Client: The target is a DUF433 domain-containing protein: MPINWREYIVTDSDVLRGKPRVKGTRIPVSLILGYLAAGSTHEQILQEFPDLRREQILACLDYARDLASFEIIAS

My starting nanobody, numbered sequentially like the target, is: QVQLVESGGGLVQAGGSLRLSCAVSGRIGEFMATGWFRQAPGKEREFVATIRSYIDKTLYADSVKGRFTISRDTAKNMVFLQMNSLKIEDTALYYCAVARPFRPRRDRRPDGYDYWGQGTQVTVSS

Folding the sequences together gives this model.
């Protein structure tokens, strides 16, 4: 079943100054993406954040994929 | 640049209490943890306590468990160490330190922390 970030990622102006975060946590998406970009495995990330699930890591990736699919619409 | 400044040290009688503060200033990046370490004369720096930034997790050295409490005030970028039931053996220079992400986790080791304060002296008298 494909992961849809909208089920897992939220923004609130009162939390992390509106940075996208994993729902139910204060963990920003950028932090998880940073671990992945530094070469951390999903298992290493789960050790760093024991209350995370694999689906939440995948949701951070889906968020980034969605963001990266944005086209410049300035015509 | 990150700067850490400890305060709240002093002279106290055994059985007394002190509260240490660690103020973090400068460019505030993402930190995984803030730890307290201590060093008595002629000894190596030893782990006291650590608090994680993004999850509710604290760790304590066995020698201070039940007597010391680490906490943070995120709005003020401050971390505190409440020290109760102080013993002569707690006499040391106390340092705060912060750990950056994207490294193997070493919460209890000094080499797991990237930025250090100058320290605040705690002296416990009989």
């Amino acid at each position: 079943m494909p992961i849809n970030w909208r089920e897992y990622i939220v923004t609130d102006s009162d939390v992390l100054r509106g940075k996208p975060r994993v729902k139910g946590t204060r963990i920003p998406v950028s932090l998880i993406l940073g671990y992945l970009a530094a070469g951390s495995t999903h298992e290493q990330i789960l050790q760093e954040f024991p209350d995370l699930r694999r689906e939440q890591i995948l949701a951070c990736l889906d968020y980034a994929r969605d963001l990266a699919s944005f086209e410049i619409i300035a015509s | 640049q990150v700067q850490l400044v400890e305060s709240g040290g002093g002279l106290v009688q055994a059985g007394g209490s002190l509260r240490l503060s660690c103020a973090v200033s400068g460019r505030i990046g993402e930190f995984m943890a803030t730890g307290w370490f201590r060093q008595a004369p002629g000894k190596e720096r030893e782990f006291v306590a650590t608090i994680r930034s993004y999850i509710d997790k604290t760790l304590y050295a066995d020698s201070v468990k039940g007597r010391f409490t680490i906490s943070r005030d995120t709005a003020k970028n401050m971390v505190f160490l409440q020290m109760n039931s102080l013993k002569i053996e707690d006499t040391a220079l106390y340092y705060c330190a912060v750990a950056r992400p994207f490294r193997p986790r070493r919460d209890r080791r000094p080499d797991g922390y990237d930025y250090w304060g100058q320290g605040t002296q705690v002296t416990v008298s009989s």

Consultant: None of these binders has been made or tested, so all structures and binding effects are predictions.

Client: In the binder's CDR2, Arg52 forms a salt bridge and a hydrogen bond with target Glu48, and Tyr54 rests on target Ile27, Pro28 and Leu31. Does Arg52Met with Tyr54Asp bind less or more avidly than this parent?

Consultant: Less avidly, by prediction, with no reliable pose. Losing both a charge pair and an aromatic surface could explain it, but their effects can't be separated.

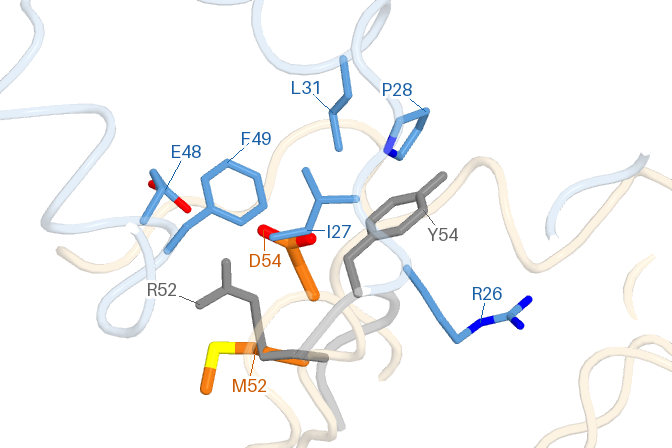
Arg52Met and Tyr54Asp overlaid on the parent's pose near target Ile27, Leu31 and Glu48, with old side chains gray, new ones orange and target residues blue. Only one of the repeated predictions is pictured each time, with dashes for its possible hydrogen bonds; only those that persist from model to model count as bonds in the text.

Client: In CDR3, Pro101 touches target Leu31 and Tyr35, and Arg105 touches target Glu48. What's the likely effect of Pro101Gly with Arg105His?

Consultant: Likely a loss in binding. The placement is uncertain; glycine may loosen the loop, and histidine may suit the acidic Glu48 less well.

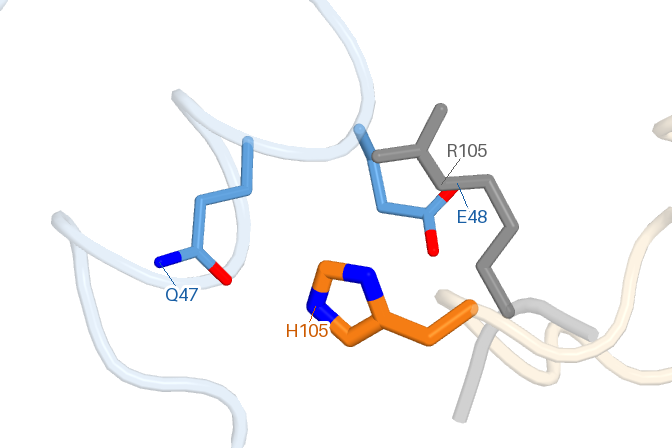
Arg105His on the parent's pose, beside target Gln47 and Glu48.

Client: Glu30 in CDR1 hydrogen-bonds to target Ser30, while Arg100 in CDR3 has no stable contact. Are Glu30Asp and Arg100Glu together gain-of-affinity substitutions?

Consultant: Yes, predicted affinity improves, and this becomes the parent. Neither new residue holds a contact, but the backbones of binder Phe102 and Arg105 gain hydrogen bonds to target Tyr35 and Glu48, respectively. The benefit may be indirect, through how CDR3 settles.

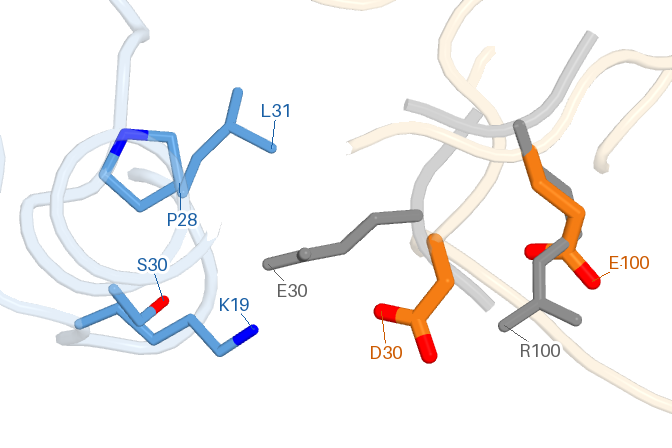
Glu30Asp and Arg100Glu, with target Lys19, Pro28, Ser30 and Leu31.

Client: Tyr54 now touches target Pro28 and Leu31, and Phe102 lies against target Leu31, Gly34 and Tyr35. Can I order Tyr54Arg with Phe102Leu without worrying about losing binding?

Consultant: No, predicted binding drops sharply. No dependable pose emerges, perhaps because both aromatic rings leave a largely nonpolar patch.

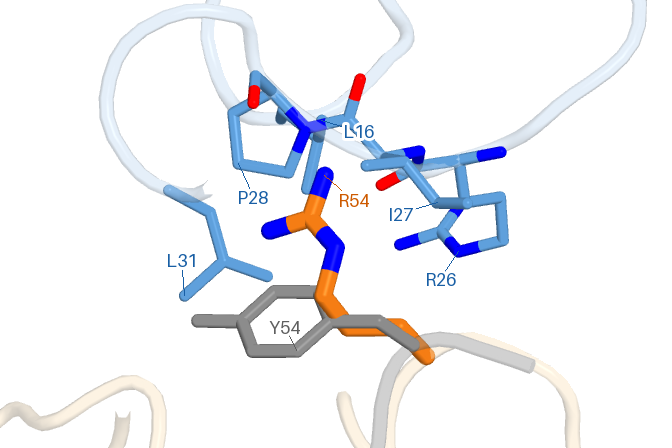
Tyr54Arg on the parent's pose, near target Arg26, Pro28 and Leu31.

Client: Ile55 in CDR2 only grazes target Ile27, Glu48, Phe49 and Pro50, and Arg106 in CDR3 has no lasting contact. Does the Ile55Val, Arg106Asp variant bind more tightly than the parent?

Consultant: Yes, far more tightly in the model, so it is the new parent. Val55 nestles against target Glu48 and Pro50, while Asp106 has no steady partner. The pose shifts: binder Arg27 meets target Arg26 despite their like charges, and binder Asp30 reaches target Leu16. Binder Met32 leaves target Phe49, Tyr54 leaves target Pro28, and Arg52 loses its hydrogen bond to the target backbone. The smaller valine or the altered charge could favor this seating.

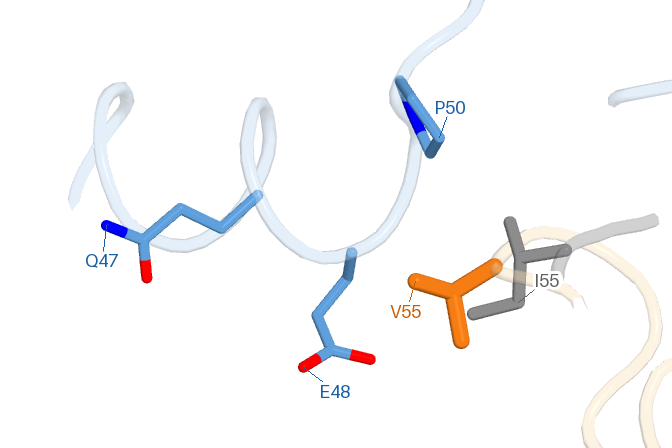
Ile55Val beside target Gln47, Glu48 and Pro50, with the old binder laid onto the new pose.

Client: In this pose, Tyr54 touches target Arg26, Ile27, Leu31 and Phe49 and hydrogen-bonds to Arg26's backbone. Phe102 touches target Leu16, Arg17, Lys19 and Pro28. Does Tyr54His with Phe102Leu improve complementarity?

Consultant: No, computed binding worsens greatly, without a trustworthy pose. The smaller side chains probably fill these sites poorly.

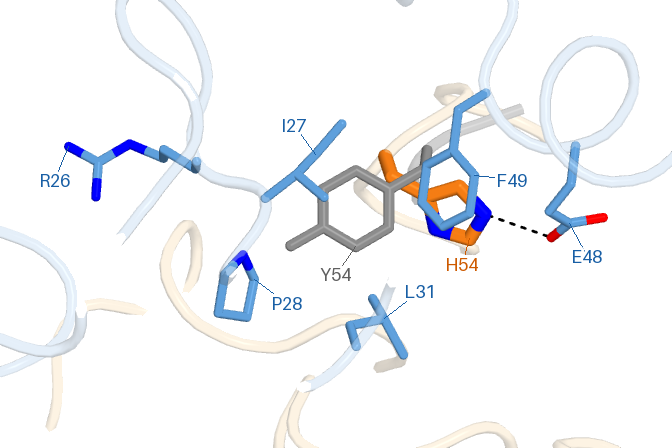
Tyr54His among target Arg26, Ile27, Leu31 and Phe49.

Client: Arg27 in CDR1 sits against the like-charged target Arg26, which Tyr54 also touches. Does Arg27Asn with Tyr54Lys bind less or more avidly?

Consultant: Much less avidly, the prediction says. Asn27 barely reaches Arg26. Lys54 keeps the backbone hydrogen bond but packs only against target Phe49, and binder Val55 loses target Pro50. Any relief of repulsion seems outweighed by lost packing.

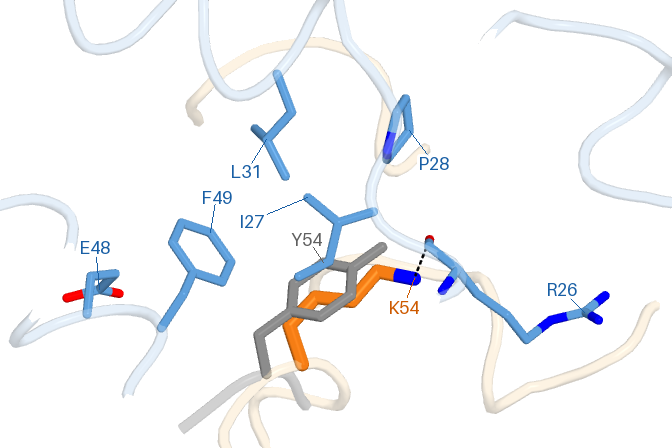
Tyr54Lys with target Arg26, Ile27, Leu31 and Phe49.

Client: Met32 in CDR1 touches target Leu31. What's the likely effect of Met32Tyr?

Consultant: A gain in predicted binding, and it is carried forward. Tyr32 keeps the Leu31 contact and adds packing and a hydrogen bond with target Tyr35. A ring with a hydroxyl appears well suited to this nonpolar surface with a polar edge.

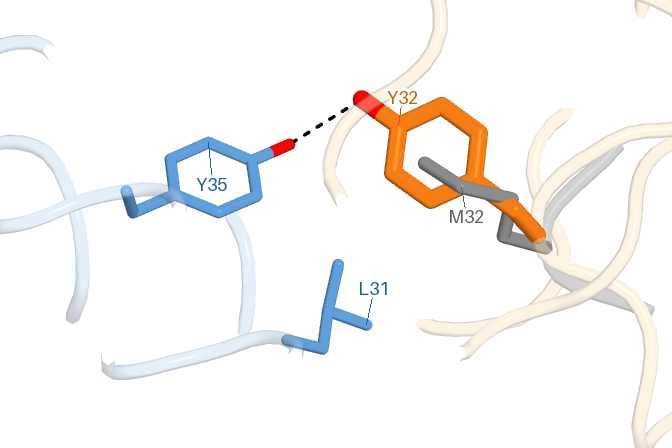
Met32Tyr beside target Leu31 and Tyr35.

Client: Tyr54 spans target Arg26, Ile27, Leu31 and Phe49, while Arg103 in CDR3 just brushes Leu31. Is Tyr54Gln with Arg103Tyr a gain-of-affinity pair?

Consultant: No, it reduces predicted affinity. Gln54 skims target Arg26, Ile27 and Phe49, and Tyr103 skims target Ser30 and Leu31. Binder Arg52 and Phe102 gain hydrogen bonds to target Tyr35 and Leu31, respectively, and Val55 trades target Pro50 for Phe49. These adjustments apparently can't replace the ring at 54.

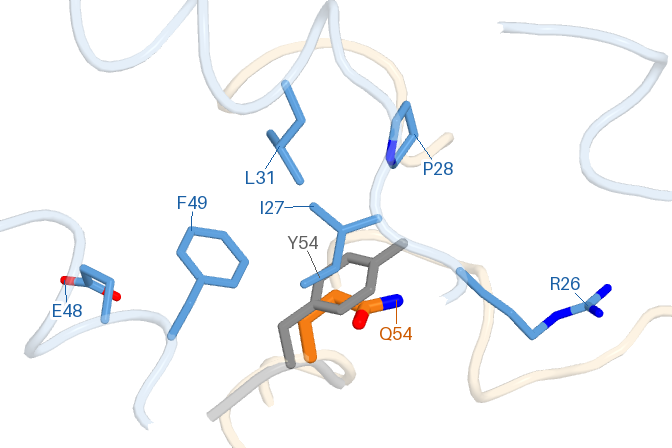
Tyr54Gln near target Arg26, Ile27 and Phe49.

Client: Pro101 now rests on target Pro28, and Tyr54 on the neighboring Arg26 and Ile27. Can I safely order Tyr54Ile with Pro101Gly?

Consultant: No, binding is expected to fall steeply, and the pose is unresolved. Isoleucine is hydrophobic but lacks tyrosine's reach and hydroxyl, while glycine removes proline's rigidity. Either could be responsible.

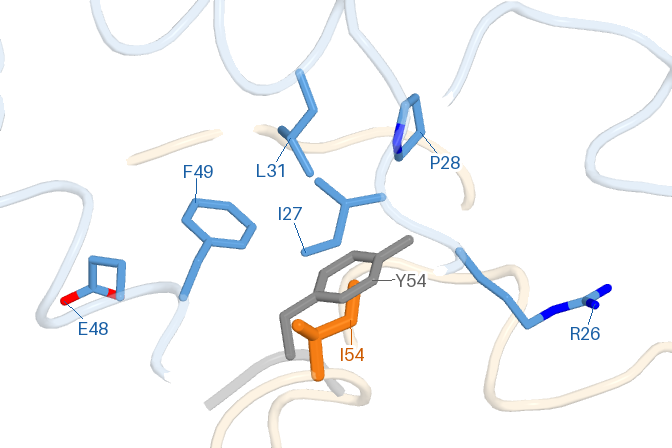
Tyr54Ile on the parent's pose, among target Arg26, Ile27, Leu31 and Phe49.

Client: Along CDR3 from Pro101 and its target partner Pro28, binder Pro104 covers target Leu31, Gly34 and Tyr35. Does Pro101Gly with Pro104Leu bind more tightly?

Consultant: No; modelled binding is far weaker, with no convincing placement. The prolines plausibly shape the loop as well as supplying compact contact surfaces.

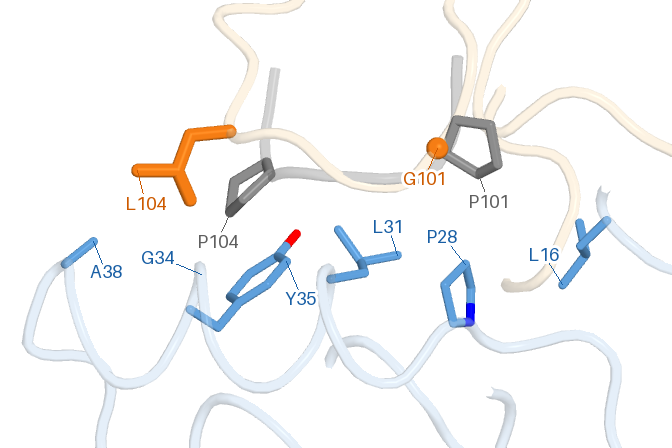
Pro101Gly and Pro104Leu on the parent's pose, near target Pro28, Leu31, Gly34 and Tyr35.

Client: Tyr32 touches target Leu31 and Tyr35, hydrogen-bonding to the latter. Does Tyr32Ile improve complementarity?

Consultant: No, predicted binding worsens. Ile32 retains only Leu31, and binder Arg52 loses its salt bridge to target Glu48. Like methionine in this pose, isoleucine misses Tyr35, which suggests that reaching it matters.

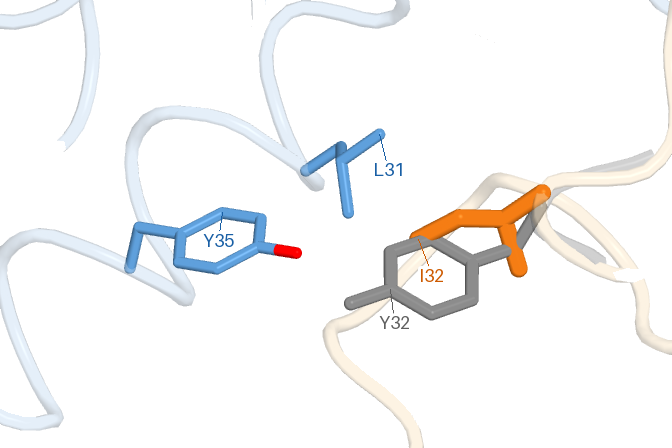
Tyr32Ile beside target Leu31 and Tyr35.

Client: Tyr54 fills the site around target Ile27 and Phe49, and Arg103 grazes target Leu31. Does Tyr54Gly with Arg103Ile bind less or more avidly?

Consultant: Far less avidly, as computed. Gly54 holds no contact, and Ile103 still only grazes Leu31. Binder Phe102 gains a backbone hydrogen bond with Leu31, but emptying the tyrosine's site probably costs much more.

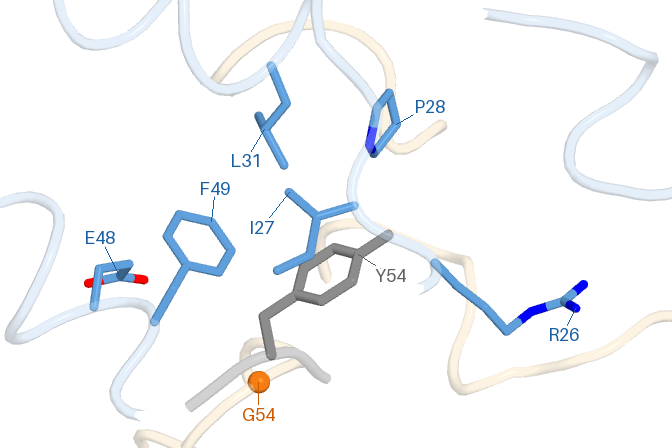
Tyr54Gly with target Arg26, Ile27, Leu31 and Phe49.

Client: Phe102 sits among target Leu16, Arg17, Lys19 and Pro28, with its backbone hydrogen-bonded to target Ser30. What's the likely effect of Phe102Leu alone?

Consultant: A large predicted loss. Leu102 keeps Lys19, Pro28 and the hydrogen bond, but loses Leu16 and Arg17. The broad ring seems needed to span this site, where even the charged residues offer nonpolar stems to pack against.

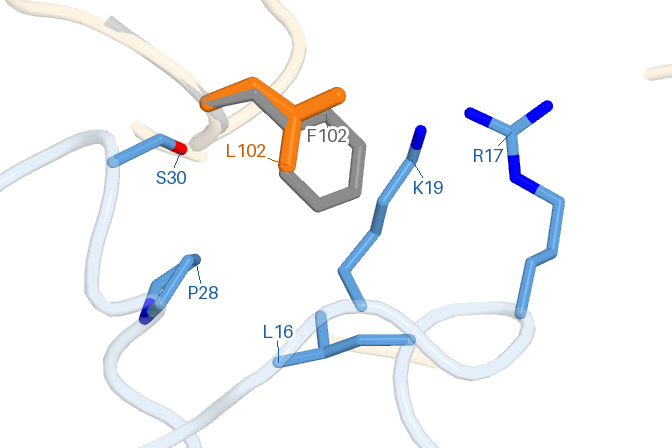
Phe102Leu among target Leu16, Arg17, Lys19, Pro28 and Ser30.

Client: Pro101 leans on target Pro28. Is Pro101Glu a gain-of-affinity substitution?

Consultant: No wait is needed for a second substitution to explain this one.

Client: Before that one, can I ask whether Tyr54Asp with Pro101Ala gains affinity? Tyr54 touches target Arg26, Ile27, Leu31 and Phe49.

Consultant: It greatly reduces predicted affinity and leaves no clear pose. Aspartate would bring a charge into mostly nonpolar surroundings, and alanine may brace the loop less well than proline.

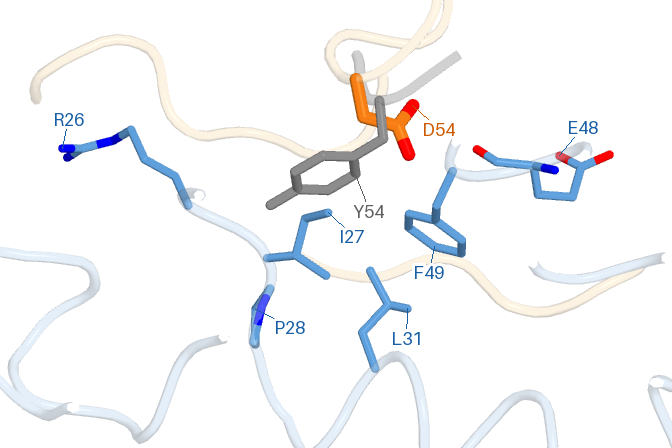
Tyr54Asp on the parent's pose, near target Arg26, Ile27, Leu31 and Phe49.

Client: Then can I order Pro101Glu alone, changing that contact with target Pro28, without losing binding?

Consultant: No, binding is predicted to drop heavily, with no reliable pose. Proline itself seems to matter here, though lost rigidity, lost packing and added charge are all possible causes.

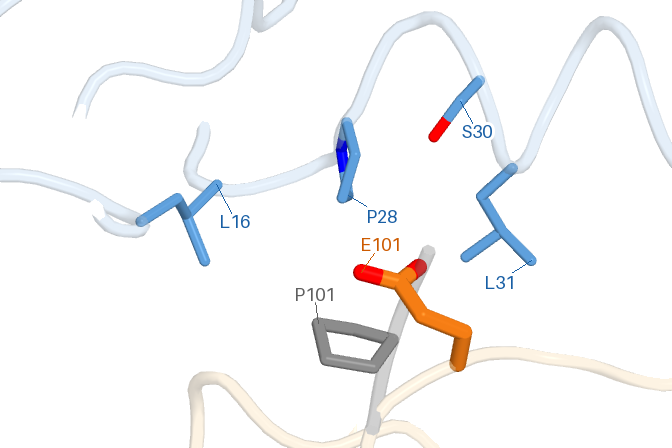
Pro101Glu on the parent's pose, near target Leu16, Pro28, Ser30 and Leu31.

Client: Tyr32 hydrogen-bonds to target Tyr35, and Tyr54 to the backbone of target Arg26. Does Tyr32Phe with Tyr54Gly bind more tightly?

Consultant: No; computed binding is weaker. Phe32 touches target Leu31 and Tyr35 without the hydrogen bond, and Gly54 scarcely meets target Glu48 and Phe49. The contacts don't explain why this loss is milder than in the other Tyr54Gly variant.

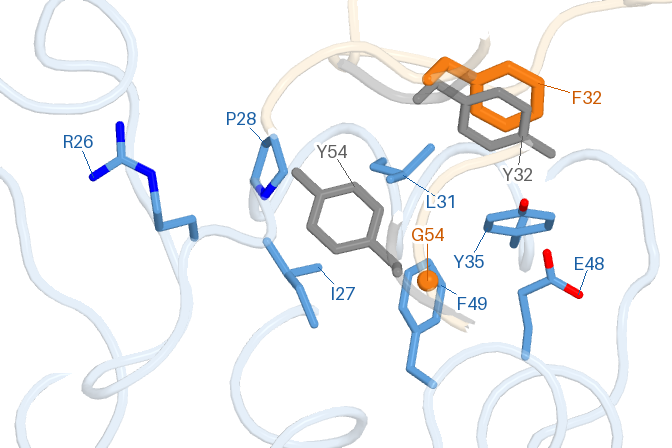
Tyr32Phe and Tyr54Gly with target Arg26, Leu31, Tyr35, Glu48 and Phe49.

Client: Tyr32 lies on target Leu31 and Tyr35, and Val55 on target Glu48 and Pro50. Does Tyr32His with Val55Thr improve complementarity?

Consultant: No, predicted binding is much worse, and the placement is uncertain. Both replacements are more polar, which may weaken packing.

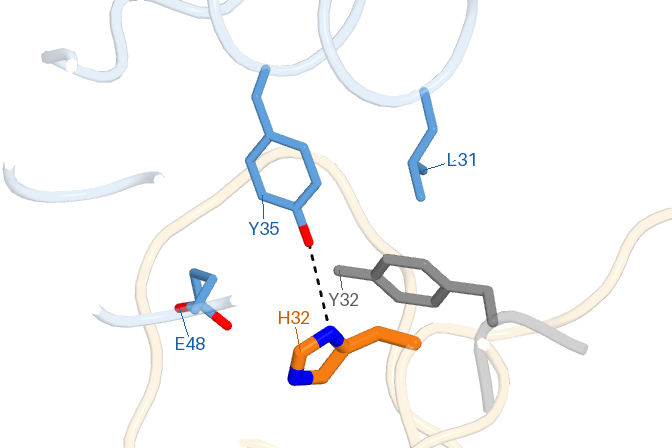
Tyr32His near target Leu31, Tyr35 and Glu48.

Client: Which design comes out best?

Consultant: The one carrying Glu30Asp, Met32Tyr, Ile55Val, Arg100Glu and Arg106Asp, which has a confidently modelled interface and is predicted to bind far better than the start: QVQLVESGGGLVQAGGSLRLSCAVSGRIGDFYATGWFRQAPGKEREFVATIRSYVDKTLYADSVKGRFTISRDTAKNMVFLQMNSLKIEDTALYYCAVAEPFRPRDDRRPDGYDYWGQGTQVTVSS

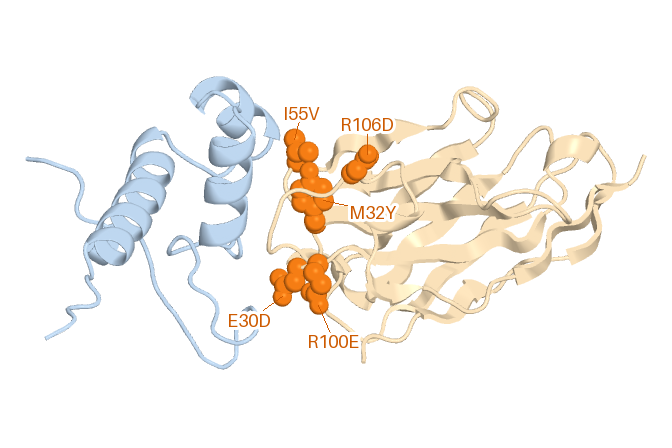
The whole final complex, with the target pale blue, the binder pale orange and the side chains that differ from the start as orange spheres.

Client: What does this target want from a binder?

Consultant: The predictions favor aromatic side chains on all three loops: Tyr32 against target Leu31 and Tyr35, Tyr54 against target Arg26, Ile27, Leu31 and Phe49, and Phe102 against target Leu16, Arg17, Lys19 and Pro28. Compact nonpolar residues complete the fit, with Pro101 on target Pro28, Pro104 on the target helix around Gly34, and Val55 by target Pro50.

Around these, the model pairs binder Asp30 with target Arg26, binder Glu100 with target Arg17, and binder Arg52 and Lys57 with target Glu48, although no variant isolates these salt bridges.

Single substitutions support keeping Tyr32, Pro101 and Phe102. Tyr54 never changes alone, but every variant replacing it fares worse. The predictions therefore argue against trading these aromatics for smaller or aliphatic residues, putting charge at binder positions 54 or 101, or giving up the CDR3 prolines.